Biochemist: Which surface does the binder cover? The target is a polymerase nucleotidyl transferase domain-containing protein from Synechococcales, possibly just one domain of it, and the binder is a 79-residue minibinder.

Target: MATLSAIRQERRSLRLAELKQGVRVVLEDHPLGEVWLFGSLARGDWDAFSDVDLLAISASSADARNLADALQSAGLGDDVLALSTDDWQRLRSGDDPYWRVIGAEALRLDTP

Starting binder: QFPFGGKNVDLYRSGKLDKSHVKALKADAKEAASAIKIYEKYLKEPPKDKKELRELKRLYRKAVDIKGELEDYIKALEQ

Backbone model:
């Protein structure tokens, strides 16, 4: 009997692959952008009822917001946070518990 | 939060699903399938408002994911 946990793991793997492919397409128009995954999909406890949480990162806050807008318009994330590279670096290595959790679990999606 | 299947989320996450729950799983999967048909209809002539279109795409993707997961559970429970 296939376990429900095994079903979720397989579905998570397929969703992650689909997400990476879609991100690659969006980044064709955002050449210096970065896209990171966080939340349950990054941790591995994702199911179909869970959100897909993304970070859109670019050199400026404005470019990051444009990237986040494009990701949402492509249907790739339920909530997409936009940060400059400097803010991302500062937050992930700072003392805020919220950002420390995100910084620890975040996975790059924009690299092969 | 979810227009379908969401009322039973705690049950689905409990790890205590068995054959006695198959009827409920099928009902929720059917609700998801019905929502998918509605969303596909609207996606053929999408709303012009950007926020409405994004929400429609989000709901569509969520319905597809939920339907597929519930159907996989049903298949596993029915053998």

Structural biologist: It covers the target's N-terminal helix, with hydrophobic L4 and I7 and basic R8, R11 and R15, the loop around F49, and the stretch from D69 to D78. The binder uses mainly its third helix, helped by its first. All structures and changes in binding here are computed predictions, not experimental observations.

Biochemist: What does Y73F/A76L do to the binder?

Structural biologist: It is predicted to bind better than the start and becomes the current lead. Both sites are in the third helix. Alanine 76 only grazes the target, whereas leucine lies against its A2, T3, L4 and I7, plausibly burying more hydrophobic surface. F73 keeps the packing but loses the hydrogen bond to target R8.

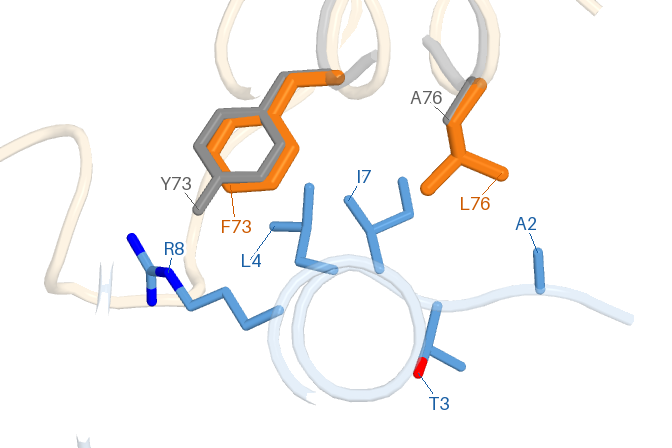
Y73F/A76L beside target A2, T3, L4, I7 and R8, with old side chains gray, new ones orange and target residues blue. In every panel, a dashed line is a polar contact in that particular model; the discussion ignores those that don't recur across predictions.

Biochemist: And G68E/L76I?

Structural biologist: That scores below the current lead. E68 gains a salt bridge to target R11, but I76 reaches only I7. Isoleucine branches nearer the backbone and may fit this patch less well.

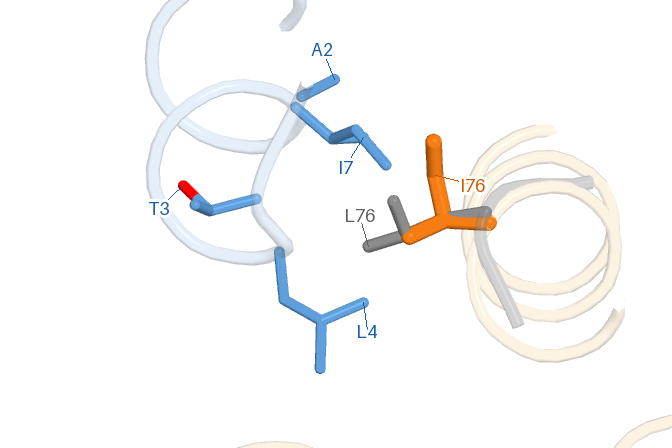
L76I beside target A2, T3, L4 and I7.

Biochemist: How does R58D/D72N fare?

Structural biologist: It is predicted to bind far worse, with no reliable placement on the target. Position 58 would now present an acid to target D78, and neutral N72 cannot keep the salt bridge to target R11. Either could be responsible.

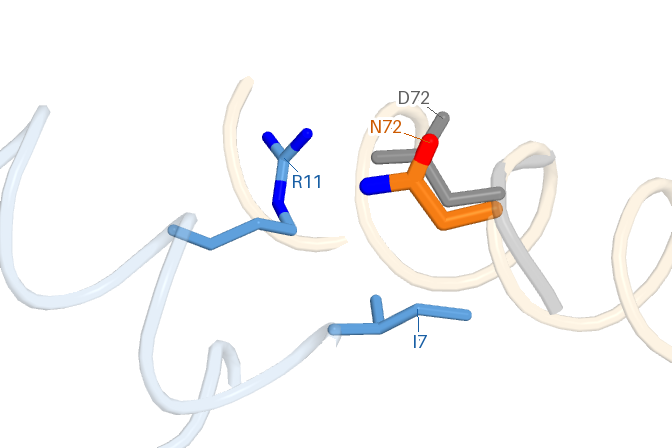
D72N laid onto the earlier design's pose, near target I7 and R11.

Biochemist: What about E69Q/F73Y?

Structural biologist: It scores above the current lead and replaces it, keeping L76. Glutamine 69 gives up a salt bridge to target R8 but retains the hydrogen bond to the A48 backbone, and no longer puts negative charge beside D47. The restored tyrosine hydrogen-bonds to R8 again. Both changes could help, and their effects are not separated.

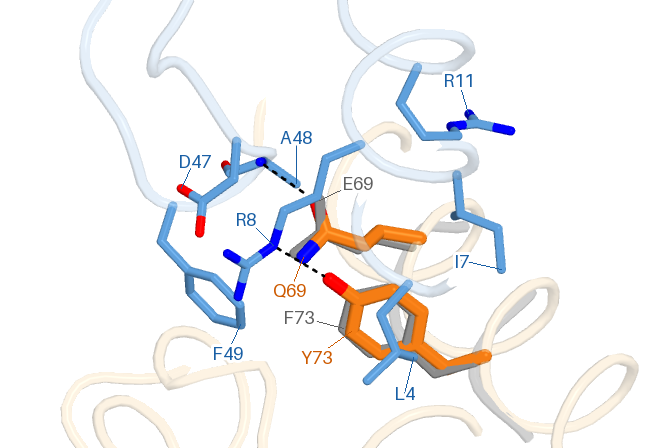
E69Q/F73Y among target L4, I7, R8, R11, D47, A48 and F49.

Biochemist: Then Y12W/D65E/L76F?

Structural biologist: This design is predicted to bind much worse. W12, in the first helix, and F76 keep their predecessors' partners. The longer E65 switches its salt bridge from target R15 to R11 and comes near acidic E18. That shift, or the added aromatic bulk, may be the cost.

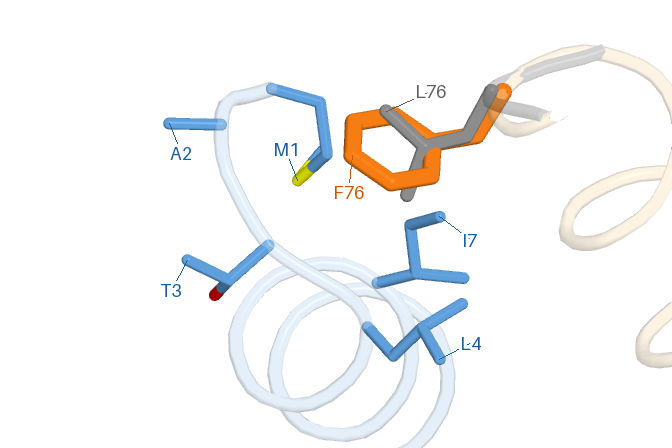
L76F beside target M1, A2, T3, L4 and I7.

Biochemist: What happens with G6A/R58K/D65R?

Structural biologist: It scores far below the current lead. R65 turns a salt bridge with target R15 into a meeting of positive charges, and K58 still touches target D78 but loses that salt bridge. Both look unfavorable, while alanine 6 makes no lasting contact.

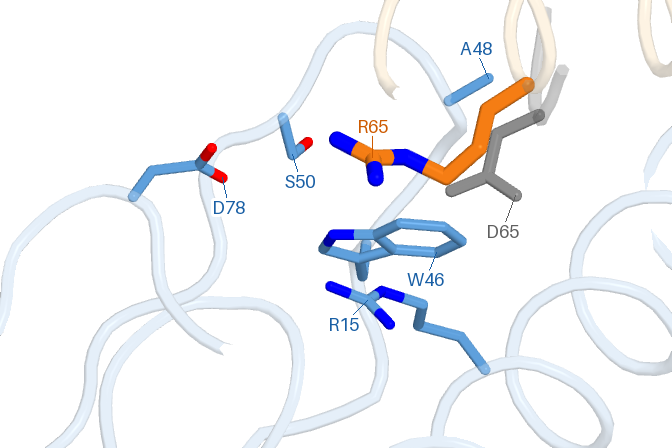
D65R near target R15, W46, A48, S50 and D78.

Biochemist: And G6I/V9E/S34N?

Structural biologist: That is predicted to bind better, and the current lead takes on all three. Isoleucine 6, in the N-terminal loop, packs against target F49, where glycine offered no side chain. E9 touches that ring as valine did, and N34, in the second helix, has no steady contact. Extra hydrophobic cover for F49 is a plausible but unisolated cause.

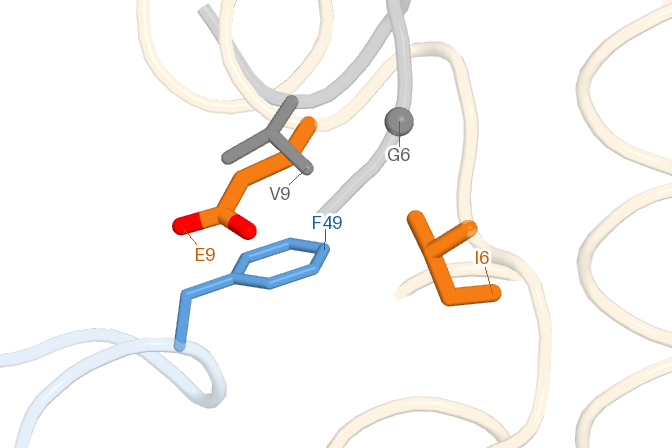
G6I and V9E beside target F49.

Biochemist: How about K23P/Y42L/R61Q?

Structural biologist: It scores well below the current lead, a large drop. Binder R61, despite lying near target R15, touches V52, hydrogen-bonds to the G75 backbone and pairs with D78. Shorter, neutral glutamine only touches R15. The other substitutions lie off the interface, though they could disturb the second helix.

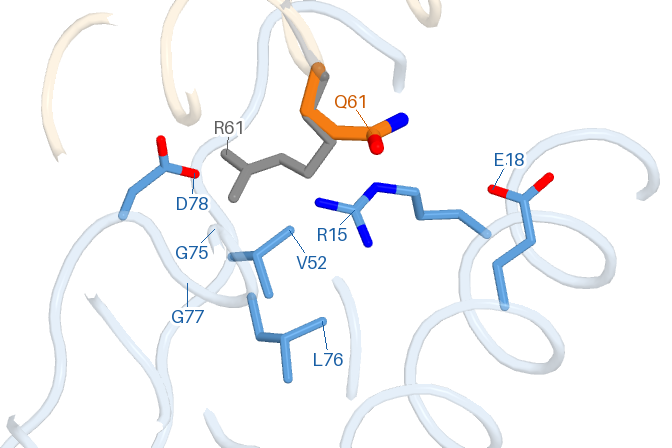
R61Q near target R15, V52, G75 and D78.

Biochemist: What does R61Q/L76A give?

Structural biologist: A design predicted to bind worse. Q61 again loses the links to target G75 and D78, and alanine 76 leaves most of the N-terminal patch uncovered. The contacts do not explain why this drop is smaller than the previous one.

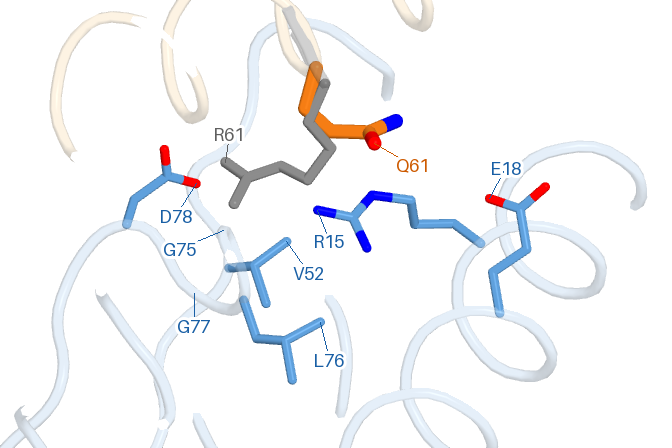
R61Q with target R15, V52, G75 and D78.

Biochemist: And V64L/Y73D/L76M?

Structural biologist: This one scores below the current lead. D73 forms a salt bridge with target R8 but loses I7, so the charge may not repay the missing ring. M76 keeps leucine's partners, and L64 has none. Binder R61 also loses its salt bridge to target D78.

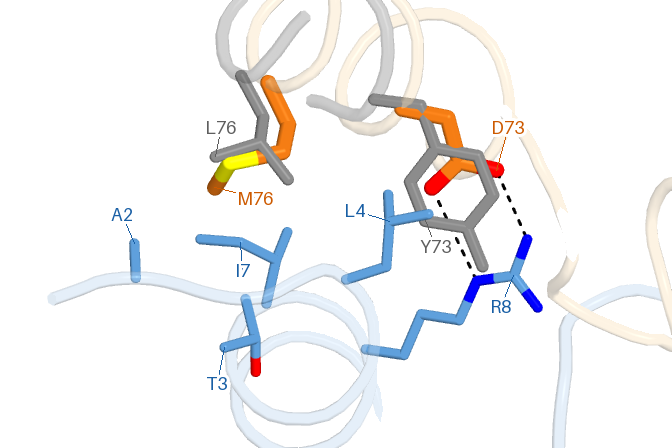
Y73D/L76M beside target A2, T3, L4, I7 and R8.

Biochemist: Where does D65L/Q69E land?

Structural biologist: Far below the current lead. Leucine 65 cannot pair with target R15, while E69 keeps glutamine's contacts. Glutamate was present in earlier leads, so I suspect mainly the loss of aspartate 65.

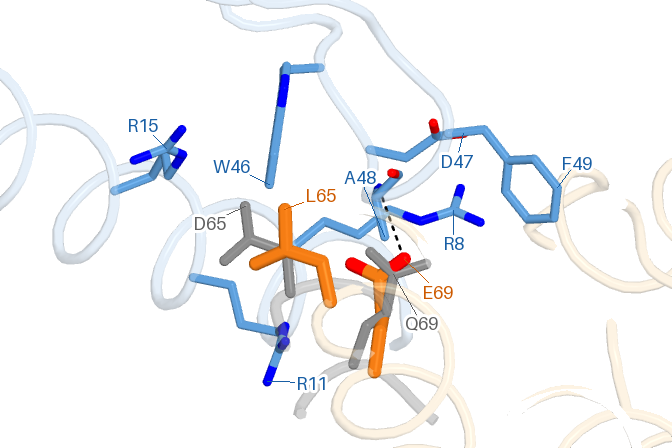
D65L/Q69E near target R11, R15, D47 and A48.

Biochemist: What about K51D/L76A?

Structural biologist: It is predicted to bind worse. Binder position 51 has no steady contact either way, and alanine 76 merely brushes target A2 and I7. This comes close to isolating leucine's packing, although the charge reversal could act indirectly.

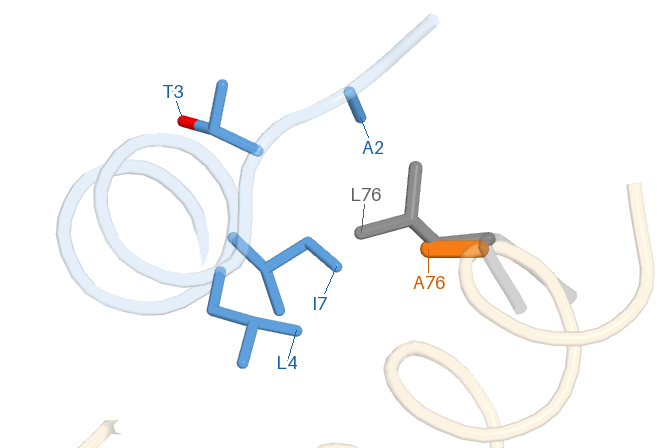
L76A beside target A2, T3, L4 and I7.

Biochemist: And R61Y/L76E?

Structural biologist: That scores far below the current lead. Neither new side chain holds a contact with the target. Tyrosine lacks the charge to pair with target D78, and glutamate seems ill suited to the hydrophobic L4 and I7.

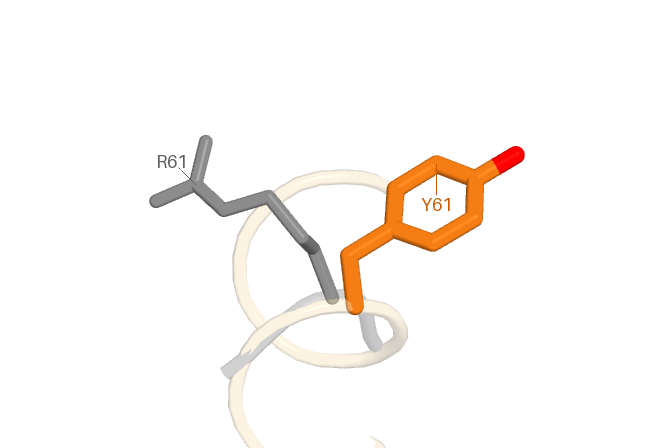
R61Y, with the old binder laid onto the new pose and no target residue close enough to draw.

Biochemist: How does D65N/L76S do?

Structural biologist: Binding is predicted to be much worse, and the pose is uncertain. Asparagine keeps aspartate's shape without its charge for target R15, and small, polar serine offers little to L4 and I7. Two anchors are probably weakened together.

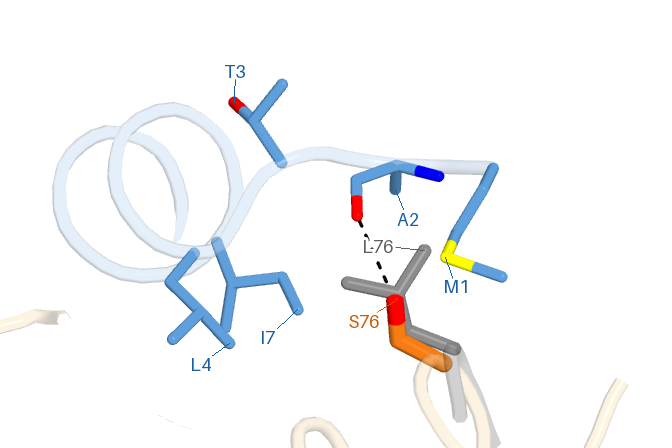
L76S near target M1, A2, T3, L4 and I7.

Biochemist: Then L17K/R61N?

Structural biologist: It falls far below the current lead, without a dependable pose. Lysine puts charge where the binder's loop residue L17 rested on target L4, and asparagine is probably too short to replace arginine's links to target G75 and D78.

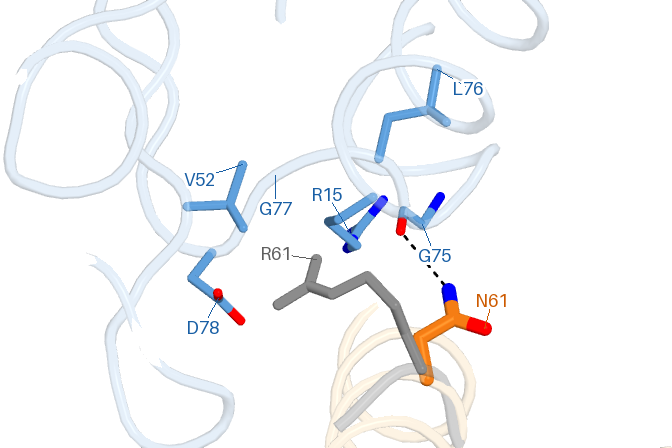
R61N near target R15, V52, G75 and D78.

Biochemist: What comes of A24L/E31I/R61Q?

Structural biologist: It is predicted to bind far worse. The two second-helix sites make no steady contact, while Q61 keeps only target R15. The recurring losses with glutamine point toward a need for arginine's reach and charge.

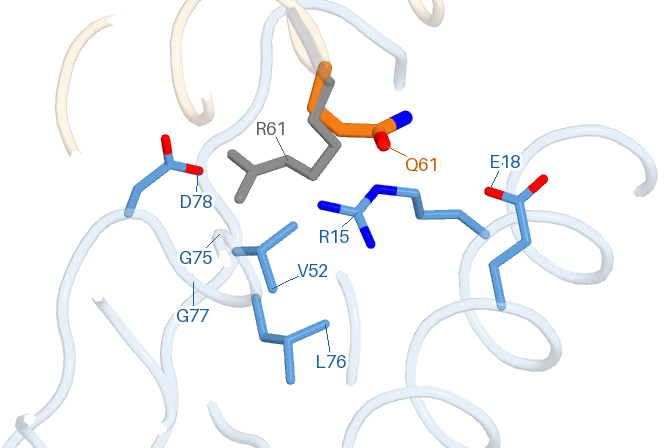
R61Q beside target R15, V52, G75 and D78.

Biochemist: And K57R/L70K?

Structural biologist: This design scores far below the current lead and has no trustworthy pose. Binder K57 had hydrogen-bonded to the target's S73 backbone and touched G75, where arginine may fit differently. L70 only skimmed target F49, so lysine might instead upset the binder's own packing. The contacts cannot settle it.

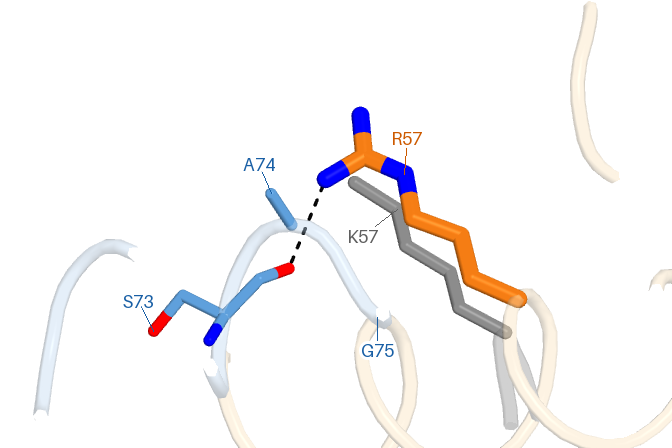
K57R near target S73, A74 and G75.

Biochemist: What about K37E/R61Q/L76A?

Structural biologist: It is predicted to bind much worse. Q61 and A76 shed the same contacts as before. Binder E37 has no steady partner, so the contacts leave unexplained why the drop exceeds that of R61Q/L76A alone.

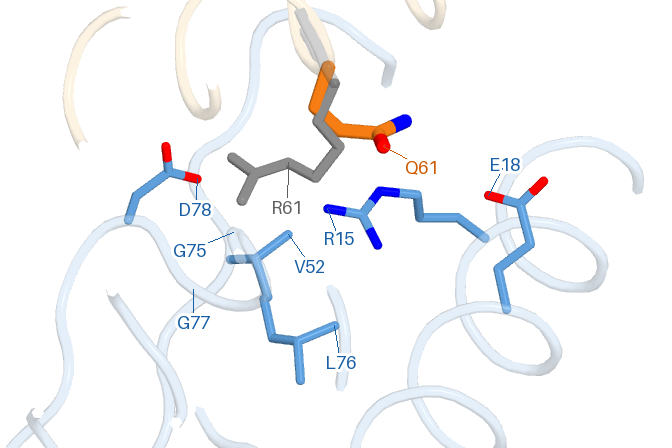
R61Q and target R15, V52, G75 and D78.

Biochemist: And Y12R/Q69R?

Structural biologist: That scores far below the current lead, with no clear placement. Position 12 loses the ring that lay against target F49, and R69 would bring positive charge near target R8 and R11. Either may disrupt docking.

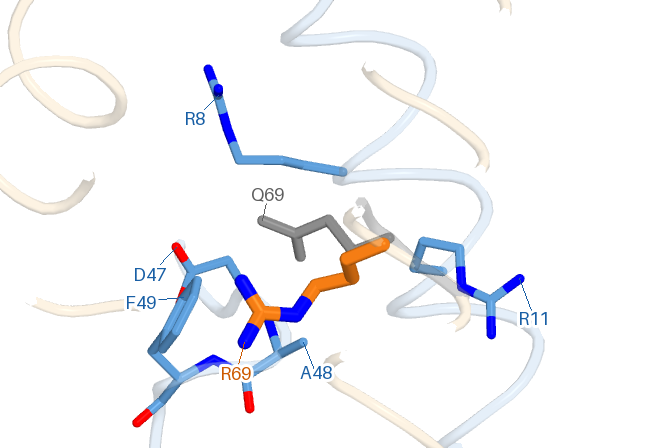
Q69R laid onto the earlier design's pose, near target R8, R11, D47, A48 and F49.

Biochemist: Which design is best overall?

Structural biologist: The one carrying G6I/V9E/S34N/E69Q/A76L relative to the start. It is predicted to bind far better than the starting binder, with a confidently modelled interface.

Its sequence: QFPFGIKNEDLYRSGKLDKSHVKALKADAKEAANAIKIYEKYLKEPPKDKKELRELKRLYRKAVDIKGQLEDYIKLLEQ

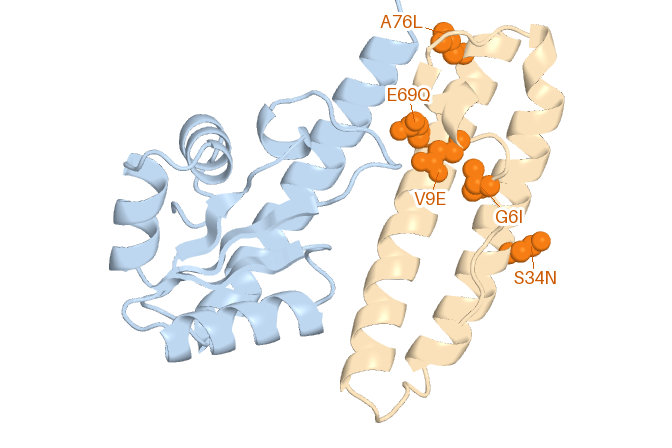
The final complex, with the target pale blue, the binder pale orange and side chains that differ from the start as orange spheres.

Biochemist: So what does this target want from a binder?

Structural biologist: The predictions favor hydrophobic cover at two places, with matched charges alongside. Binder L76, Y73 and L17 cover the target's N-terminal patch around L4 and I7, with Y73 also hydrogen-bonding to R8. Binder I6, Y12 and I66 surround target F49.

Along the third helix, they favor aspartates at 65 and 72 facing target R15 and R11, and neutral glutamine at 69 near target D47. Basic binder residues meet the target's acids: R58 and R61 with D78, K62 with D51, R54 with D69 and R13 with D47.

They disfavor replacing R61 or D65, putting small or polar residues at 76, and adding positive charge opposite the target's arginines. Even other hydrophobic residues at 76 appear only in lower-scoring designs, and a new salt bridge does not guarantee a gain. Because the substitutions come in groups, these preferences remain inferences, best supported where the same position changes repeatedly.